Q: A tryptophan stands out among the leucines, isoleucines and charged residues of this helical site on a DUF1311 domain-containing protein from a Gammaproteobacteria bacterium. The target sequence is: MNWRTIFLASTLLFIFFTSNSAVADDSISDNIAECEDLRSECLERVANLELGLKIIIDEIYKEWLKKCDAFYKNCIKVAKKVRSRNPIPGSGWVACQIARGACKGAAWVWKTGANLTKDIITGRGVAICNDVYSRCLVAAVSPFD

The starting minibinder, 66 residues long, is: MDEEFKEELEKIFVKIFKKLKKYFGDDDESKEVMEFFFEFLYGFAAEFFDDPDEILEFFNKVEKKL

The two are predicted to dock like this:
Amino acid sequence: MNWRTIFLASTLLFIFFTSNSAVADDSISDNIAECEDLRSECLERVANLELGLKIIIDEIYKEWLKKCDAFYKNCIKVAKKVRSRNPIPGSGWVACQIARGACKGAAWVWKTGANLTKDIITGRGVAICNDVYSRCLVAAVSPFD
Amino acid sequence: MDEEFKEELEKIFVKIFKKLKKYFGDDDESKEVMEFFFEFLYGFAAEFFDDPDEILEFFNKVEKKL
């Protein structure tokens, strides 16, 4: 698990800012409506980001579980080959079960951490959207535009 | 890192990118979001490759299968 991408992702989220063009005239209500449109577009991008991260995390988790089961099947095959030398019947089978459980447990821990990272990234994205909105509102009601 | 693992990881990443492309389409707005997903997956892949050139080669192979 490489959580350093959190810091890189935060930098990329800053790119979601849109530049304000100078507002020449328009009524204050029109300028405020433009700010709301900017906020809505920003939040839509955050929602798309969250969906994509969920897809990524779920697919990796699913494939990891498949690897755990593949490992288990191979483990059982090896245990069958050495059965005649094992004085405790089924001990190889138990070890394979424990290893599969540990493999799936590790996948769950990873998924849990990845989802927390996703929540942090999207939470910062929403905060950026609200900050852009607040700055837009200040400009929209400023007498100096 | 053995070649068998690299091939399986490649298949997983191809599947992920195809799903992302299906959900987000090919328009210009989606391209910006897809670049962010690329950065996230690059960070994940970096845990498995020591050499940046290996990472780039890996993603080139993934891209060609998309």

How should I read the comparisons between its mutants?

A: Every structure and every effect on binding here is computed, not measured. Each mutant is compared with the template, the best design so far.

Q: What does E8R do in the binder's first helix?

A: The starting design has no reliable placement on the target, so E8 has no known partners. The change is predicted to weaken binding. The mutant cannot be placed either, leaving the result unexplained, and E8 stays.

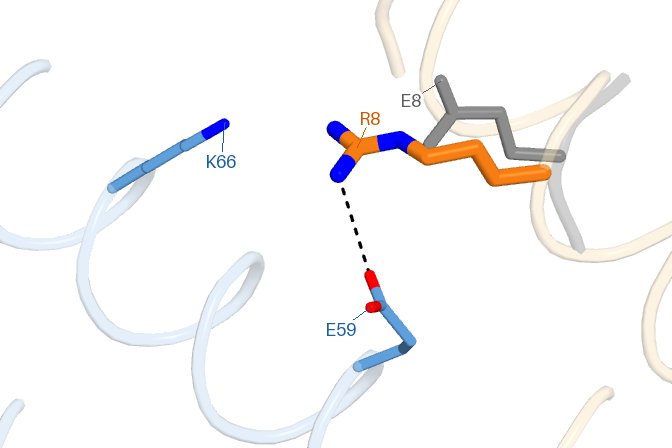
E8R with target E59 and K66, the old binder overlaid on the new pose, showing the old side chain in gray, the new one in orange and target residues in blue. Throughout, dashed lines are the polar contacts of just the one model drawn; the text goes by what most predictions agree on, which may be fewer bonds.

Q: And K31R with F44Y, in the second helix?

A: Neither K31 nor F44 has contacts that can be assigned in this template. The pair is predicted to be harmful and is dropped. The pose remains uncertain, and neither change can be blamed alone.

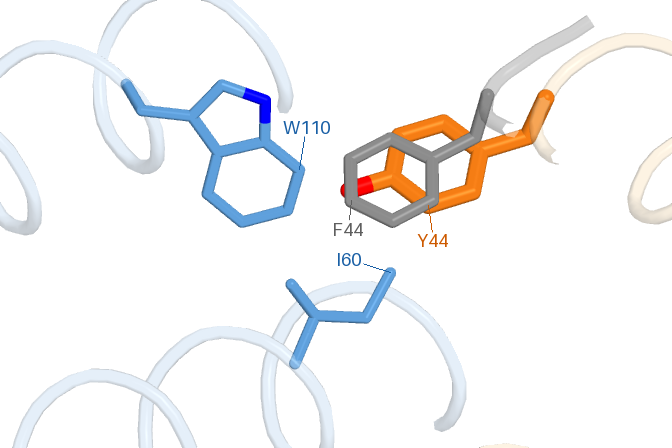
F44Y with target I60 and W110.

Q: What about F36L, in the same helix?

A: What F36 touches is also unclear here. This mutant is expected to be a weaker binder, so the template stands. There is no dependable pose to suggest why.

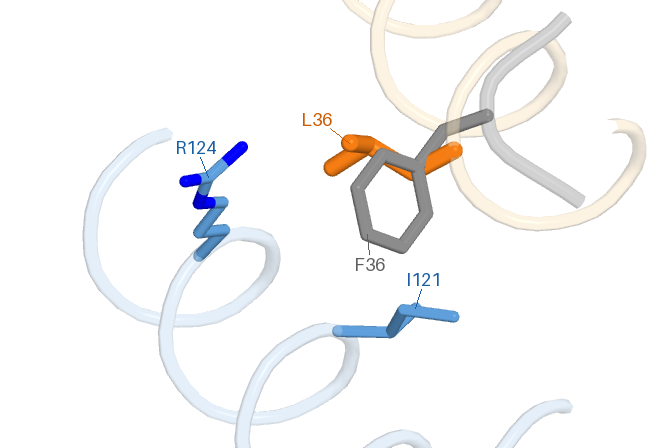
F36L with target I121 and R124, the old binder overlaid on the new pose.

Q: What happens with Y23K in the first helix and G43N in the second?

A: Neither old residue has a defined partner. Together the changes are predicted to boost binding, and both enter the template. The binder now has a credible pose, with K23 against target L51 and I55, while N43 makes no consistent contact. Lysine's hydrocarbon stem may cover those nonpolar residues while its charged tip stays in water. Replacing glycine could also steady the second helix, so the credit cannot be divided.

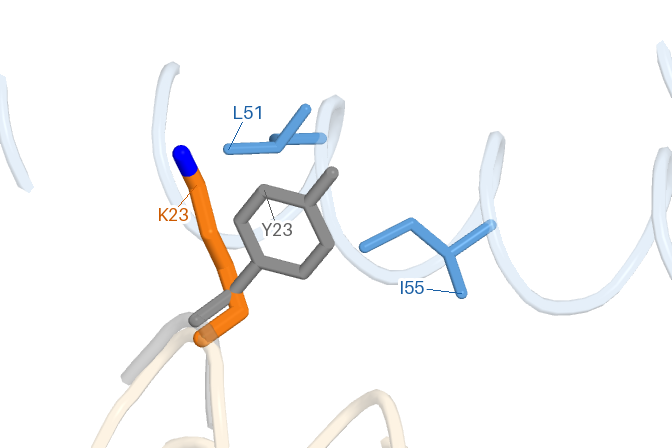
Y23K with target L51 and I55.

Q: How does F40M fare?

A: F40, in the second helix, rests on target L53 and I56. Methionine is predicted to diminish binding sharply, and F40 stays. The mutant loses its defined pose, perhaps because a slim, flexible chain cannot replace a broad, rigid ring on this hydrophobic patch.

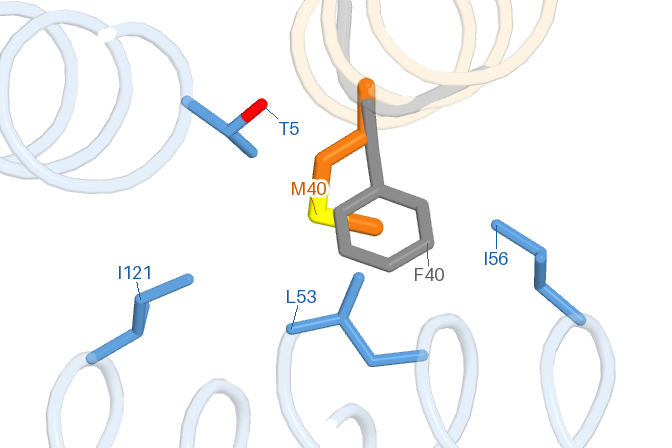
F40M overlaid on the earlier pose, with target T5, L53, I56 and I121.

Q: And L20V, in the first helix?

A: L20 lies over target G52, I55 and I56. The change is predicted to be very harmful and is not kept. No reliable pose remains. Glycine leaves a hollow in a helix surface, which leucine probably reaches and the shorter valine may not. Valine also favors helices less.

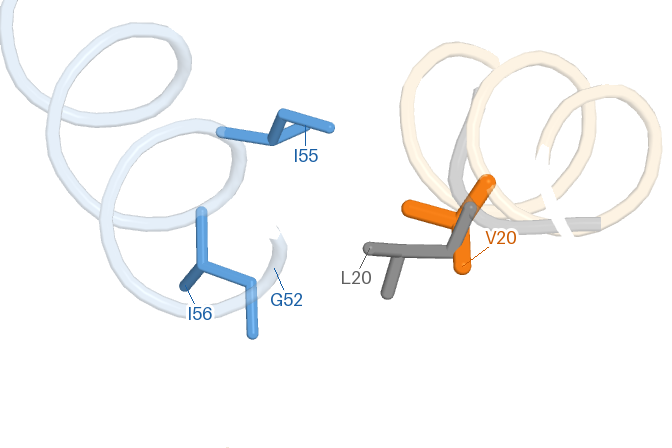
L20V overlaid on the earlier pose, with target G52, I55 and I56.

Q: What comes of combining K15P and F40L?

A: K15, in the first helix, touches target E59 and forms salt bridges with E59 and E63, though it sits near the positive K66. Binder F40 covers target L53 and I56. The mutant is expected to be a much weaker binder and is discarded. Its placement is uncertain. Proline probably disrupts the helix as well as removing the charge, and leucine gives up the ring, but their effects cannot be separated.

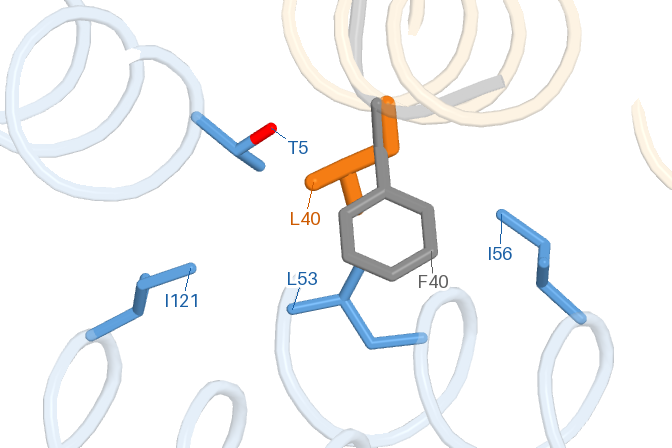
F40L overlaid on the earlier pose, with target T5, L53, I56 and I121.

Q: What does I12L do?

A: I12, in the first helix, leans on target E63. The change is predicted to strengthen binding and joins the template. L12 keeps that contact and also reaches target I60, so branching farther from the backbone may suit this nonpolar spot. Nearby, binder K19 takes over the packing against target E59 from K15, which also loses its salt bridge to E63.

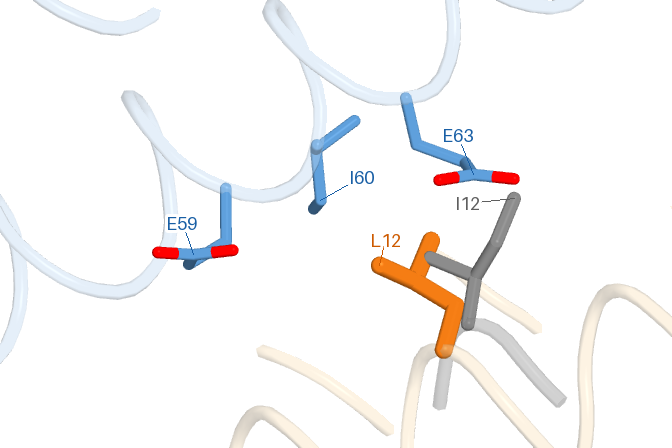
I12L with target E59, I60 and E63.

Q: How about L20F with E39Q?

A: Binder L20 sits against target G52, I55 and I56, while E39, in the second helix, only grazes the target's A9 and L12. The pair is predicted to weaken binding greatly and is dropped. The mutant cannot be placed with confidence. Phenylalanine may be too bulky where valine seems too short, although E39Q could contribute.

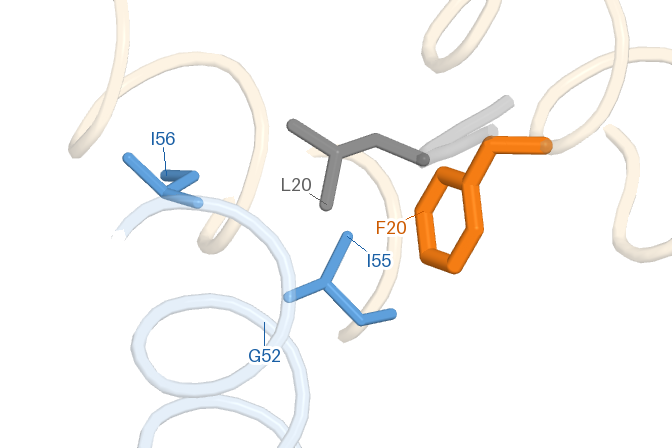
L20F overlaid on the earlier pose, with target G52, I55 and I56.

Q: And N43L?

A: In the current template, N43 touches target T5. Leucine is predicted to diminish binding, so asparagine stays. L43 meets target L8 instead, a reasonable hydrophobic pairing that does not explain the loss.

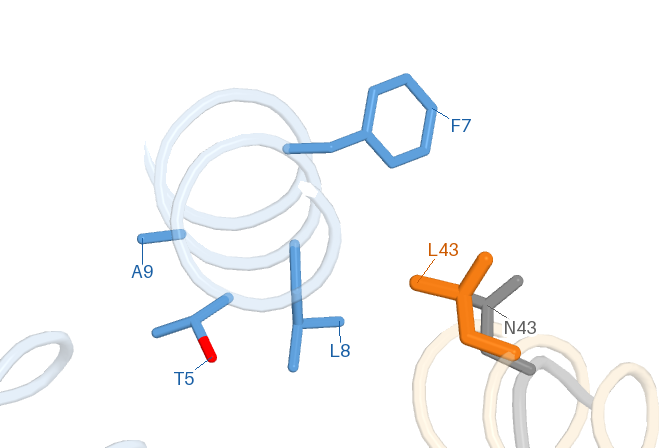
N43L with target T5, F7, L8 and A9.

Q: What if K15A accompanies L20V?

A: Binder K15 now bridges to target E59 and remains near K66, and binder L20 covers target G52, I55 and I56. The combination is predicted to be very harmful, leaving the template as it is. No trustworthy pose emerges. L20V alone causes a large predicted loss in an earlier template, so this says little about alanine.

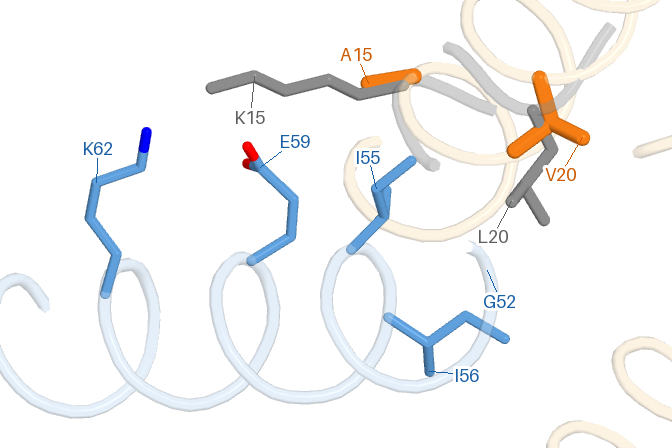
L20V and K15A overlaid on the earlier pose, with target G52, I55, I56, E59 and K62.

Q: How does F36V turn out?

A: F36 now lies against target L13 and L49. Valine is predicted to be helpful and is carried forward. V36 keeps only the L49 contact, so a smaller side chain may let the surrounding helix settle better. Size alone is an incomplete explanation, because F36L is predicted to be harmful in the starting design. The difference could lie in the side chain's shape or in the template.

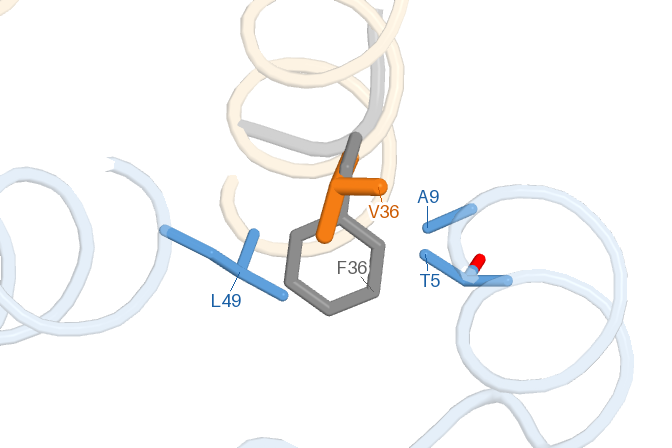
F36V with target T5, A9 and L49, the old binder overlaid on the new pose.

Q: What about F44L?

A: F44 presses against target I60 and the site's tryptophan, W110. This mutant is expected to be a far weaker binder, and F44 stays. L44 only brushes those two residues. Binder F40 also loses target I57, although binder K23 and V33 gain target I55 and N48, respectively. The ring probably supplies reach and a flat surface that leucine lacks. F44Y keeps a ring, but its pairing with K31R leaves tyrosine's own effect unknown.

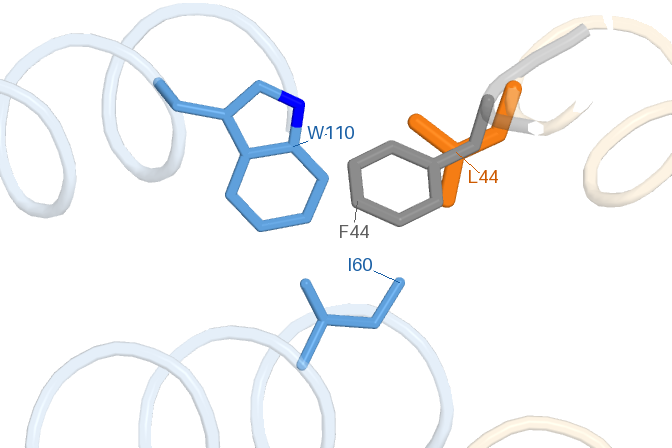
F44L with target I60 and W110.

Q: And K23I?

A: K23 rests on target L51 in this template. Isoleucine is predicted to diminish binding severely, so lysine is retained. The pose becomes uncertain, as it is in the designs with tyrosine here. This position may need a flexible chain with a charged tip more than it needs nonpolar bulk.

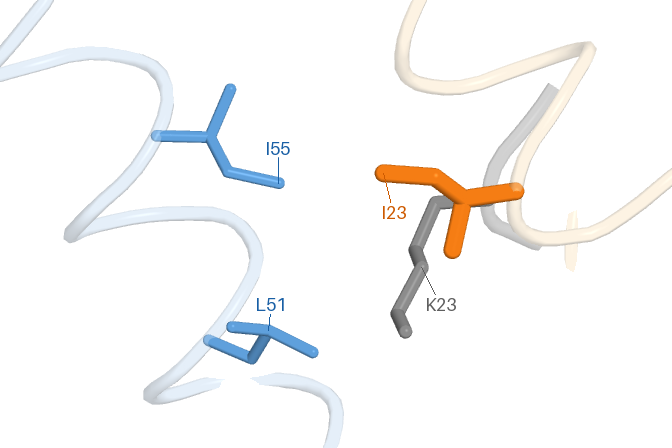
K23I overlaid on the earlier pose, with target L51 and I55.

Q: What does K15H do?

A: K15 pairs with the target's negative E59, close to its positive K66. The change is predicted to be harmless but brings no clear gain, so the template keeps lysine. H15 hydrogen-bonds to E59 and lies against it, while binder K19 stops packing there. The new contacts and reduced repulsion may roughly offset what is lost.

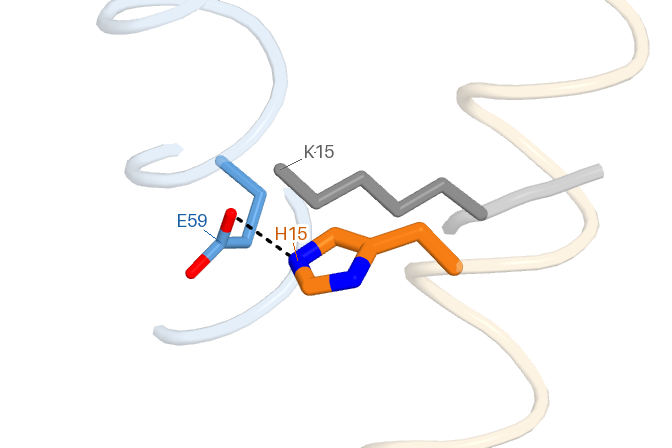
K15H with target E59.

Q: How about L12K?

A: Binder L12 contacts target I60 and E63. Lysine is predicted to weaken binding substantially and is not adopted. The mutant has no dependable pose. Although E63 offers an opposite charge, this position probably lies too close to the hydrophobic center to accept a charged group in place of leucine or isoleucine.

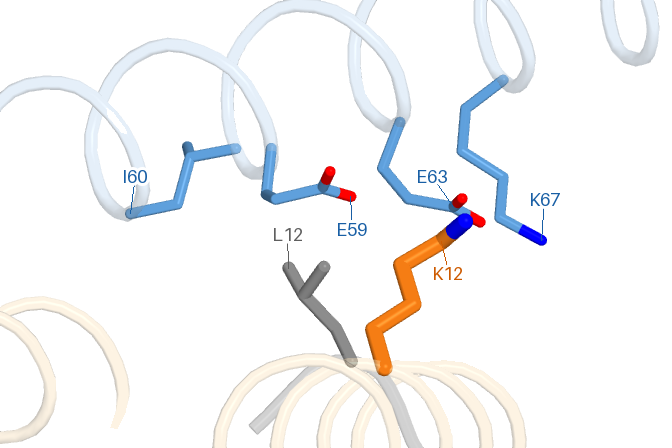
L12K overlaid on the earlier pose, with target E59, I60, E63 and K67.

Q: Which design comes out best overall?

A: It is the template carrying I12L, Y23K, F36V and G43N. It is expected to be a much stronger binder than the start, and its interface is modelled with confidence. Its sequence is: MDEEFKEELEKLFVKIFKKLKKKFGDDDESKEVMEVFFEFLYNFAAEFFDDPDEILEFFNKVEKKL

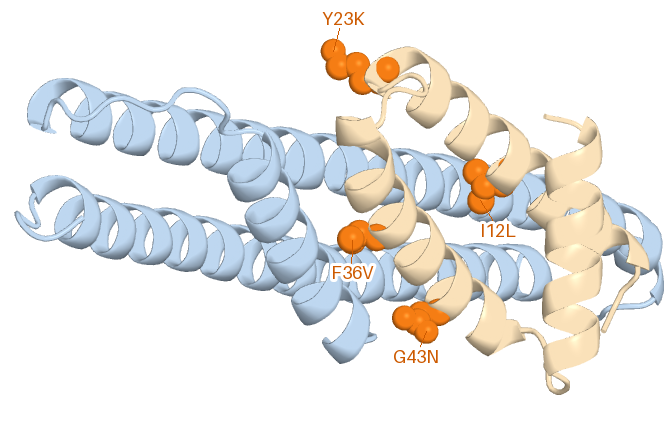
The whole final complex, with the target in pale blue, the binder in pale orange and side chains that differ from the start as orange spheres.

Q: What does this target want from a binder?

A: The predictions favor two helices covering the target's hydrophobic stripe from L49 to I60 and reaching W110. On the binder, they favor leucine at 20 over target G52, phenylalanine at 40 on target L53, I56 and I57, phenylalanine at 44 against target I60 and W110, and leucine at 12 beside target I60. Binder I16, F24, V33, F37 and L41 complete that surface, though no mutant tests them.

Around this core, they favor valine at binder position 36, lysine at 23 and asparagine at 43. Binder E8 forms a salt bridge with target K67, binder E29 with target R45, and binder K15 and K19 with target E59. A hydrogen-bonding histidine serves about as well at 15.

The predictions argue against replacing the rings at 40 and 44 with nonaromatic chains, shortening the leucine at 20, or putting lysine at 12. Proline within the first helix and extra bulk at 20 are suspect too, though each appears only alongside another change. They also disfavor isoleucine at 23 and leucine at 43, suggesting that hydrophobic side chains help only where their shape fits the target.